Editing a nanobody against a staphylococcal cyclophilin-like fold protein

The target is a cyclophilin-like fold protein from Staphylococcus, possibly a single domain of it.

Target sequence: MELTMKEINNNEKYHNFSQNFSTNPQFMKQINKGDIMLYQDNCLVIFYKDFKTNIKYTPIGKINNMENLGIINHSSEITVSFKI

Starting nanobody, numbered sequentially along the chain: QVQLVESGGGSVQAGGSLRLSCAASGNISSDDYMGWFRQGPGKEREGVASIRLRNGRAYYTDSVKGRFTISQDNAKNTIYLQMNSLKPEDTAMYFCAGATDYPFFFYYASYIDYWGRGTQVTVSS

The two are predicted to dock like this:
Amino acid sequence: MELTMKEINNNEKYHNFSQNFSTNPQFMKQINKGDIMLYQDNCLVIFYKDFKTNIKYTPIGKINNMENLGIINHSSEITVSFKI
Amino acid sequence: QVQLVESGGGSVQAGGSLRLSCAASGNISSDDYMGWFRQGPGKEREGVASIRLRNGRAYYTDSVKGRFTISQDNAKNTIYLQMNSLKPEDTAMYFCAGATDYPFFFYYASYIDYWGRGTQVTVSS
Repeated sequence: MELTMKEINNNEKYHNFSQNFSTNPQFMKQINKGDIMLYQDNCLVIFYKDFKTNIKYTPIGKINNMENLGIINHSSEITVSFKI
Repeated sequence: QVQLVESGGGSVQAGGSLRLSCAASGNISSDDYMGWFRQGPGKEREGVASIRLRNGRAYYTDSVKGRFTISQDNAKNTIYLQMNSLKPEDTAMYFCAGATDYPFFFYYASYIDYWGRGTQVTVSS
């Protein structure tokens, strides 16, 4: 699955799906580089910096090797491939 | 190039209802999110409700969930905010807003592409 992801807030990329997913929103307080979250019920978010937040997300997963995405900090838009 | 005109504001007693309208002109895309922000006296502007025009899916901040309903009329390029069970703390200037493919109305308002001029809602106790 390939997703085109847009930049927001200089610390994350997002993709809006046309469909909605089940949610379990939590206050994460601390976001770590590589975290993958769902915002609301349709918006996938990949974080590429550490920071604190008051935003609720549904935790999805984590990318453990963010250094291999060397251009993520410098691009307004990227394409991300997910293997299942 | 998108222009937004709000209407329907006014004064009402606590427990009352108001319906806001926001008519849009210009290049509106089905990929747009539109919604309502509000700014109370001495407070920061906050997101209230948003709607994804493609499918009519509505989202609400916790403080208005169950009391406010956002809806759309695509034929008129208009969104509505039905406000029921109004409280004095709902007193604010209410702004219509929109952005393409942008769901973060409640957290990152600086990325909103177009704003209305606002309509005042005053709720007296």

All structures and binding effects here are computed predictions, not measurements.

The first candidate is P103Q, in the binder's CDR3, where proline rests against target Y14, N16, Y39 and C43. Can this edit be regarded as beneficial for engaging the target?

Prediction: No, it is strongly detrimental, and the starting design remains the running best. The model cannot place the variant reliably. Proline's compact ring probably both fits this spot and holds the loop in shape, which a flexible glutamine would not.

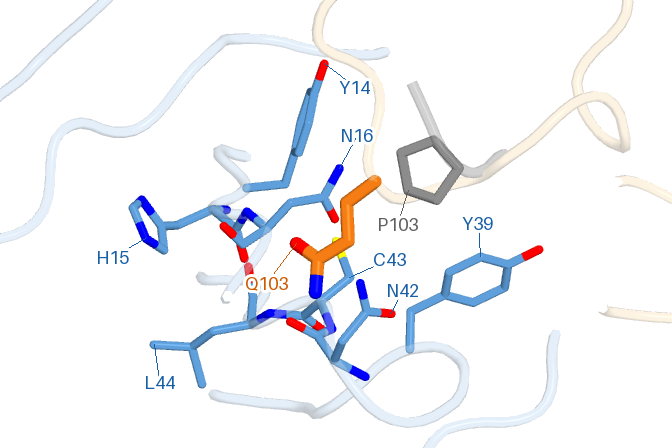
P103Q laid onto the earlier pose near target Y14, N16, Y39 and C43, with the old side chain gray, the new one orange and target residues blue. Only one of the repeated predictions is pictured each time, with dashes for its possible hydrogen bonds; the text goes by what most predictions agree on, which may be fewer bonds.

Binder D101, in CDR3, forms a salt bridge with target K6 and hydrogen bonds with target N16 and, through its backbone, Y14. Is D101L affinity-enhancing, affinity-reducing or affinity-neutral?

Prediction: Sharply affinity-reducing, so it is dropped. No dependable pose emerges. Leucine is similar in size but has neither charge nor side-chain hydrogen bonding, which probably leaves the target's lysine and asparagine unsatisfied.

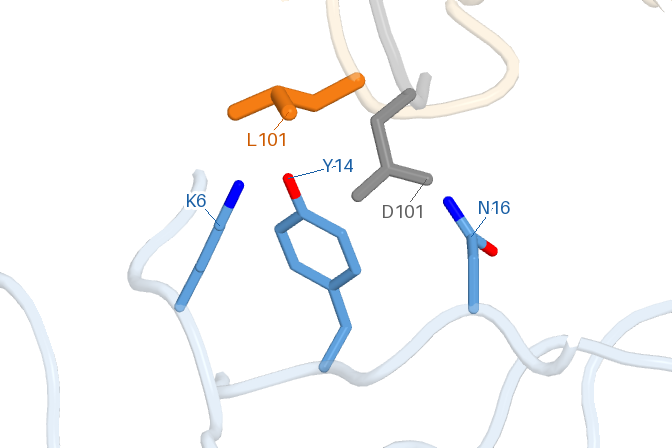
D101L beside target K6, Y14 and N16.

F104Y adds a hydroxyl to the CDR3 ring that sits among target I8, Y14, Y39 and C43. Is binding lower or higher afterwards?

Prediction: Lower, and the edit is discarded. Tyrosine hydrogen-bonds to target E12 and Y57 and keeps I8 and Y39, but leaves Y14 and C43. The new bonds apparently do not repay moving the ring from its largely hydrophobic seat.

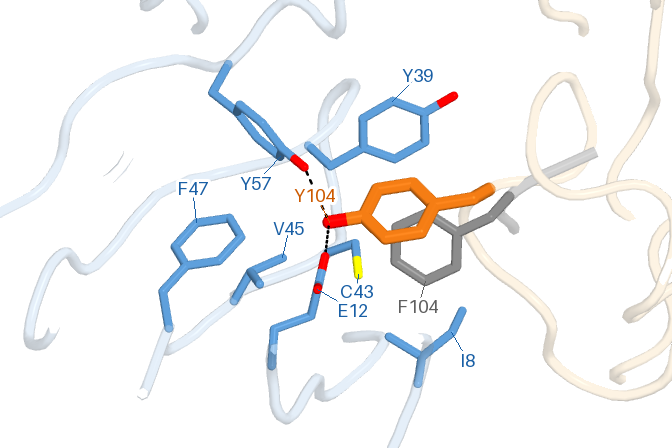
F104Y among target I8, E12, Y39, C43 and Y57.

The next candidate combines R57L, F104M and Y108F. The binder's R57, in CDR2, pairs with target D41; its F104 occupies the seat just described; and its Y108, in CDR3, lies against target I8, N9 and I55. Keep, cut or indifferent?

Prediction: Cut; binding worsens greatly. The complex has no trustworthy geometry. A salt bridge, an aromatic ring and a hydroxyl disappear together, so the blame cannot be divided.

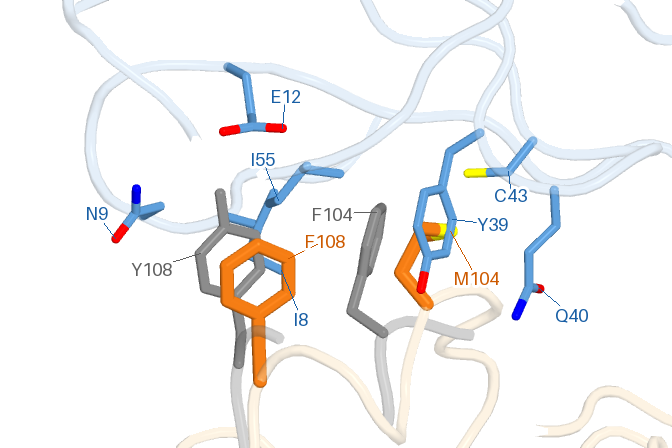
F104M and Y108F laid onto the earlier pose near target I8, N9, Y39, C43 and I55.

R52I replaces a CDR2 arginine that hydrogen-bonds to the backbone of target F17, while D101M replaces the partner of target K6, Y14 and N16. Does this pair benefit engagement?

Prediction: No, it is highly detrimental and is set aside. The binder's placement becomes uncertain. Methionine, like leucine, cannot pair with a lysine, which could be explanation enough; the cost of R52I remains unknown.

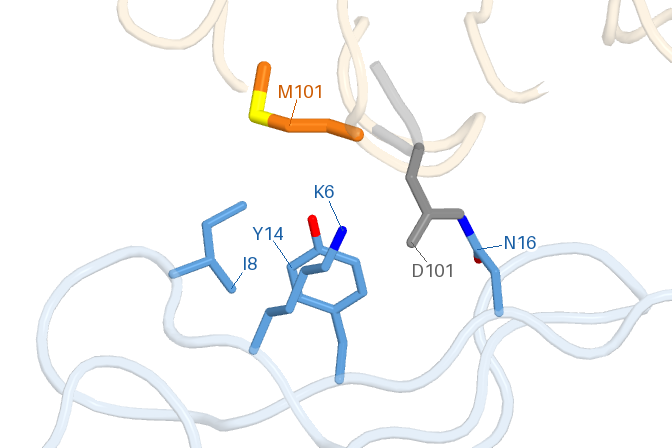
D101M laid onto the earlier pose beside target K6, Y14 and N16.

R54L changes a CDR2 residue with no lasting target contact, and Y107E changes a CDR3 ring lying against target Y39 and I55. Is the pair affinity-enhancing, affinity-reducing or affinity-neutral?

Prediction: Affinity-enhancing, and it becomes the running best. The leucine reaches target S18, while the glutamate keeps both of the tyrosine's neighbours and adds a hydrogen bond to target Y39. Either edit could supply the gain, though position 107 evidently need not be aromatic.

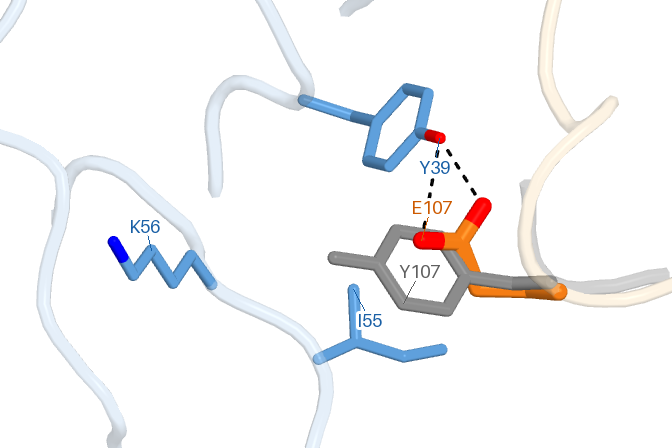
Y107E beside target Y39, I55 and K56.

On this new background, F104Y is paired with Y111K. Binder F104 touches target I8, Y14, Y39 and C43, and Y111, in CDR3, touches target I8 and hydrogen-bonds to the N9 backbone. Is binding lower or higher?

Prediction: Lower, so neither edit is adopted. Y104 again trades target Y14 and C43 for bonds to E12 and Y57, and K111 only grazes target N9. CDR2 gains contacts, but binder D101 and P103 loosen their hold on target N16. F104Y, already unfavourable alone, is the likelier cause.

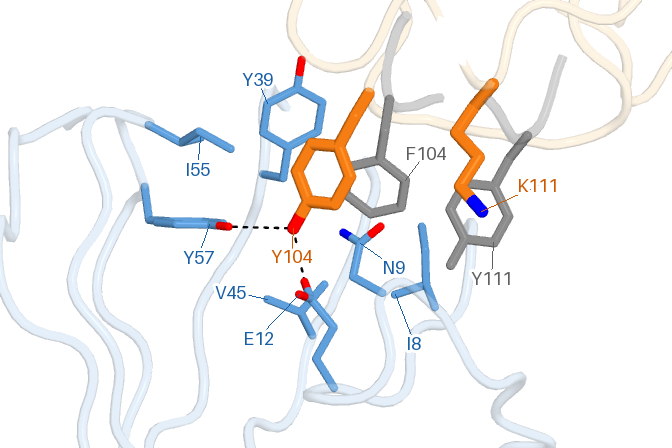
F104Y and Y111K near target I8, N9, E12, Y39 and Y57.

Another candidate joins F104Y and Y111K, which replace those same rings, with Y102F, at a CDR3 tyrosine touching target I8. What is the call: keep, cut or indifferent?

Prediction: Cut; binding falls below the running best. F102 retains target I8, K111 has no persistent partner, and Y104 again shifts toward target E12 and Y57. That recurring shift may mask whatever Y102F contributes.

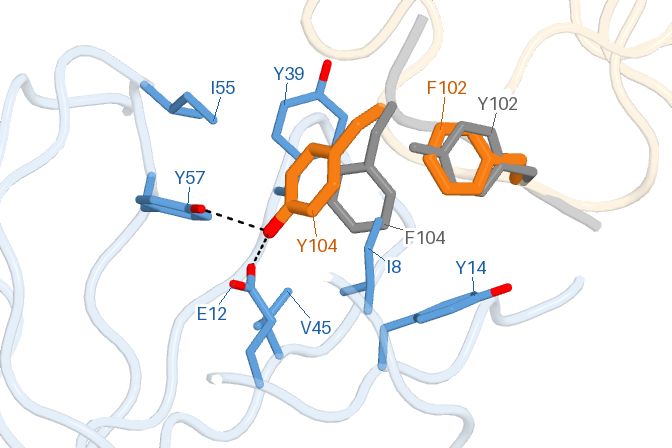
F104Y and Y102F near target I8, E12, Y14, Y39 and Y57.

F104I puts a branched aliphatic side chain in place of the ring among target I8, Y14, Y39 and C43. Can it be regarded as beneficial?

Prediction: No, it is severely detrimental and is rejected. Isoleucine merely brushes target Y39 and Q40. Other binder rings pick up contacts, but D101 loses its bonds to target N16 and P103 leaves target Y14. Hydrophobicity alone seems insufficient without phenylalanine's reach and flat shape.

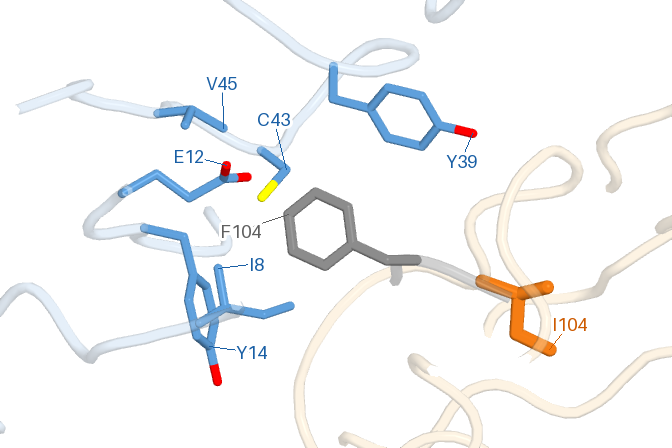
F104I among target I8, Y14, Y39 and C43.

Next come D32S, F106L and Y111K together. Binder D32, in CDR1, has no regular partner; F106, in CDR3, skims target Y39 and Q40; and Y111 meets target I8 and the N9 backbone. How should the set be categorised: affinity-enhancing, affinity-reducing or affinity-neutral?

Prediction: Affinity-enhancing, and all three edits enter the running best. S32 stays clear of the target, L106 skims target Q40, and K111 lies along target I8. Binder Y33 gains a hydrogen bond to target N16, while D101 loses its backbone bonds and P103 leaves target Y39. These contacts do not clearly explain the gain, and no single edit can claim it.

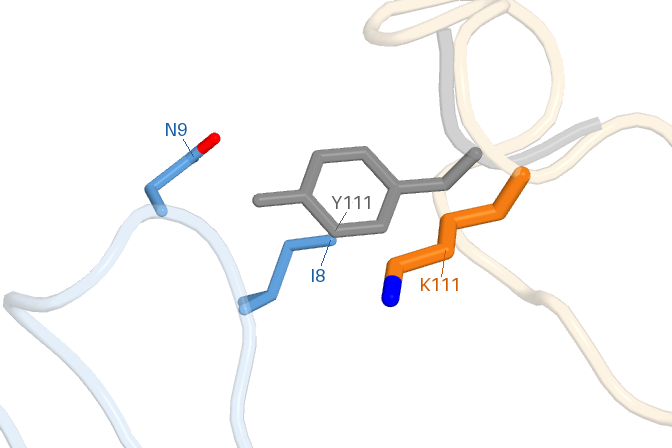
Y111K beside target I8 and N9.

Y102F is now made alone, removing the hydroxyl from a binder ring that touches target I8. Is binding lower or higher?

Prediction: Higher, giving a new running best. F102 keeps target I8, and binder F104 now also reaches target V45, although Y108 leaves target I55. The hydroxyl had no bonding partner on the target, so removing it plausibly suits this nonpolar patch and lets the loop settle.

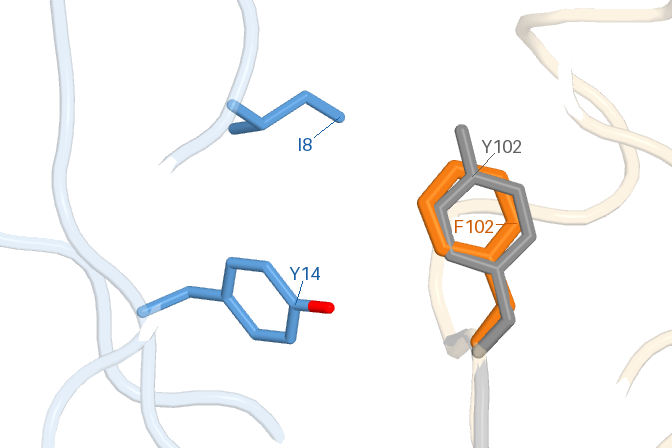
Y102F beside target I8 and Y14.

F102Y, F104Y and A109P all fall in CDR3. Binder F102 touches target I8, F104 touches target I8, Y14, Y39, C43 and V45, and A109 has no stable contact. Keep, cut or indifferent?

Prediction: Cut; binding worsens markedly. Y102 still meets target I8, P109 finds no partner, and Y104 abandons target Y14, C43 and V45 while bonding to E12 and Y57. Each tyrosine has been the poorer choice in an isolated comparison, so their costs may add up; the proline's share is unknown.

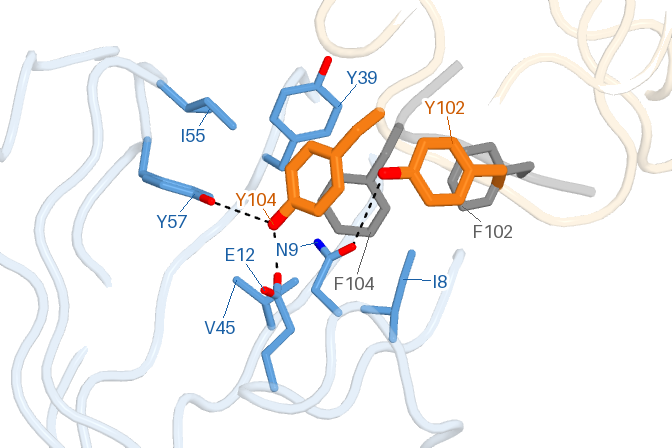
F104Y and F102Y near target I8, E12, Y39, V45 and Y57.

The following candidate carries Y33D, L54I and L106I. Binder Y33, in CDR1, hydrogen-bonds to target N16 and N42, while L54 and L106 lightly touch target S18 and Q40, respectively. Are these edits beneficial?

Prediction: No, they are heavily detrimental and are left behind. The model settles on no convincing arrangement. Y33D is the natural suspect, since aspartate is probably too short to reach both asparagines, but it is not tested alone.

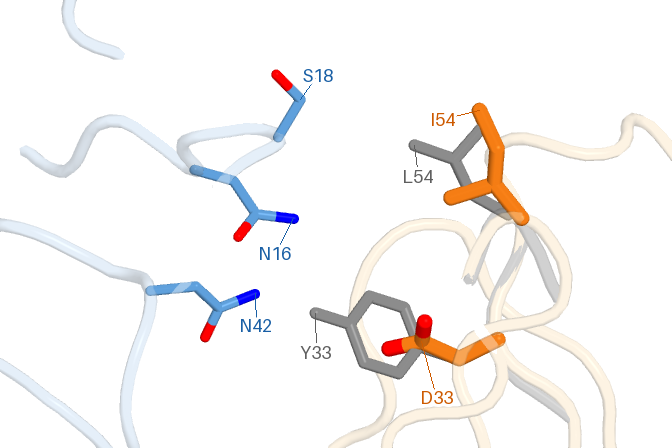
Y33D and L54I laid onto the earlier pose near target N16, S18 and N42.

R57L and Y59W alter CDR2, where the arginine forms a salt bridge with target D41 and the tyrosine hydrogen-bonds to it while resting on target Q40. They come with K111R, at the lysine touching target I8. Is this candidate affinity-enhancing, affinity-reducing or affinity-neutral?

Prediction: Strongly affinity-reducing; the running best stands. L57 only grazes target N20, W59 keeps just target Q40, and R111 makes no consistent contact. Stripping target D41 of both polar partners is the likely main cost.

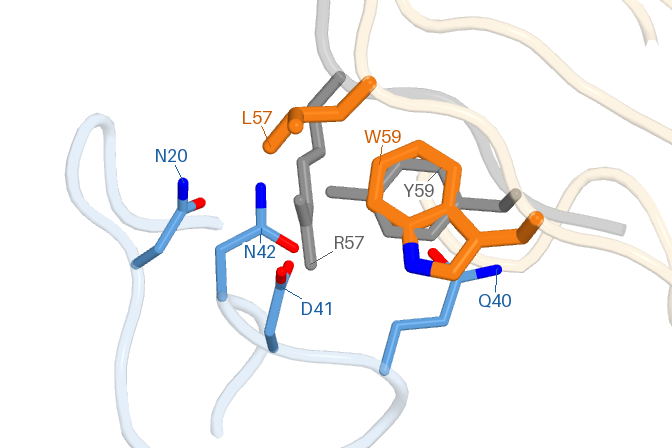
Y59W and R57L near target N20, Q40 and D41.

L54F enlarges the CDR2 residue that brushes target S18, and P103G removes the CDR3 ring set against target Y14, N16 and C43. Is binding lower or higher?

Prediction: Much lower, so both are dropped. F54 sits more fully against target S18, but G103 makes only glancing contacts, and binder D101 loses its salt bridge to target K6. Together with P103Q, this suggests that proline organises the loop for its neighbours, though L54F may contribute.

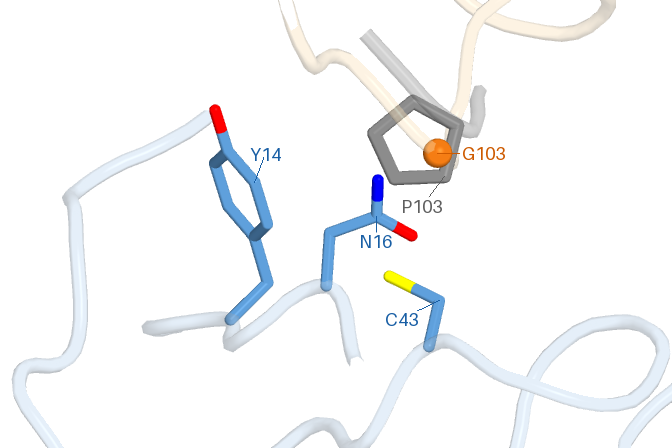
P103G beside target Y14, N16 and C43.

Y33H, E107Q and Y108R each replace a hydrogen-bonding residue. Binder Y33 bonds to target N16 and N42, E107 bonds to target Y39 and touches I55, and Y108 bonds to target N9 and touches I8. Keep, cut or indifferent?

Prediction: Cut; binding drops steeply. No reliable pose is found. Histidine may fall short of the asparagines, and arginine may suit target I8 poorly, but the effects cannot be separated.

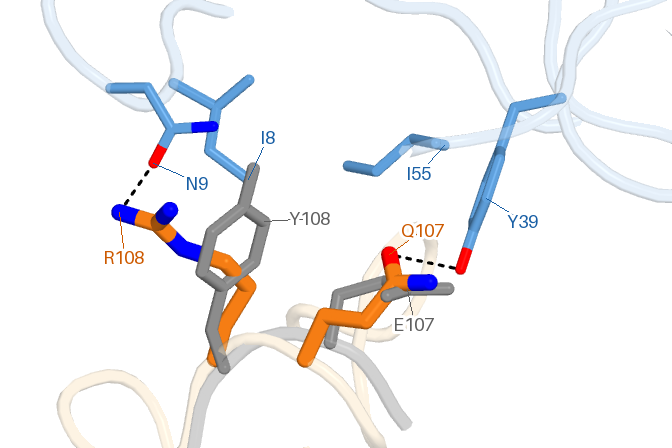
Y108R and E107Q laid onto the earlier pose near target I8, N9, Y39 and I55.

Y33F removes the hydroxyl from the partner of target N16 and N42, and F104W enlarges the ring among target I8, Y14, Y39, C43 and V45. Can the pair be regarded as beneficial?

Prediction: No, it is very detrimental and is not retained. W104 preserves all those contacts and adds a hydrogen bond to target Y57, whereas F33 loses its bonds and scarcely reaches target N16. This points toward the missing hydroxyl, although tryptophan's bulk is not cleared.

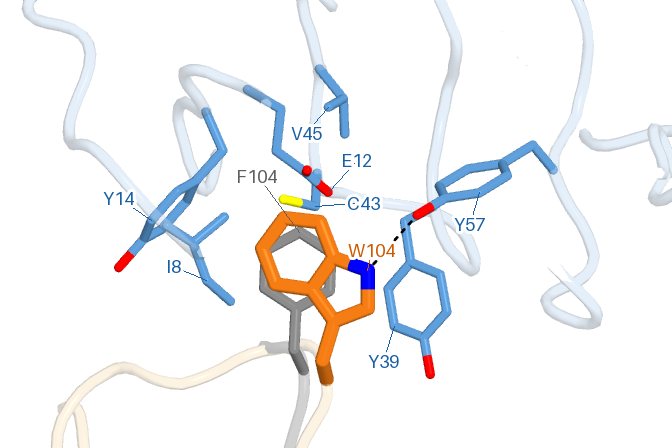
F104W among target I8, Y14, Y39, C43, V45 and Y57.

The best design overall carries D32S, R54L, Y102F, F106L, Y107E and Y111K. It is predicted to bind far better than the start, with a confidently modelled interface.

Final sequence: QVQLVESGGGSVQAGGSLRLSCAASGNISSDSYMGWFRQGPGKEREGVASIRLLNGRAYYTDSVKGRFTISQDNAKNTIYLQMNSLKPEDTAMYFCAGATDFPFFLEYASKIDYWGRGTQVTVSS

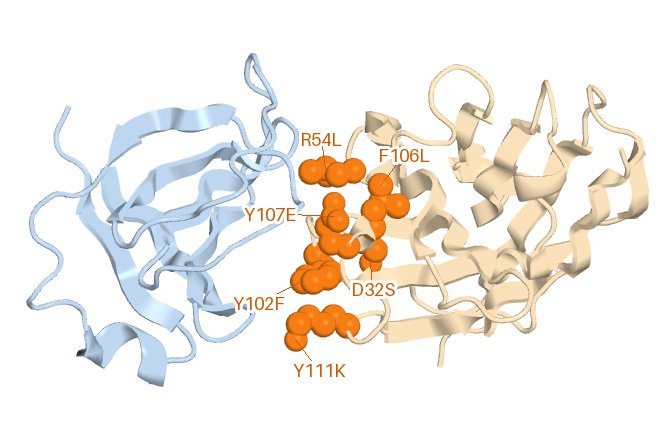
The whole final complex, with the target pale blue, the binder pale orange and side chains that differ from the start as orange spheres.

The predictions favor a CDR3 core with aspartate at 101 for target K6 and N16, phenylalanine at 102 against target I8, proline at 103, and phenylalanine at 104 among target I8, Y14, Y39, C43 and V45. Around it, on evidence from combined edits, they favor polar partners: binder Y33 for target N16 and N42, R52 for the target F17 backbone, R57 and Y59 for target D41, E107 for target Y39, and Y108 for target N9. Binder framework residue D62 also pairs with target K56, though binder K65 puts a like charge nearby.

Binder positions 32, 54, 106 and 111 appear to tolerate some change. The predictions disfavor hydrophobic replacements for D101, losing proline at 103, a hydroxyl or an aliphatic substitute at 104, and leaving target D41 or N42 without a polar partner.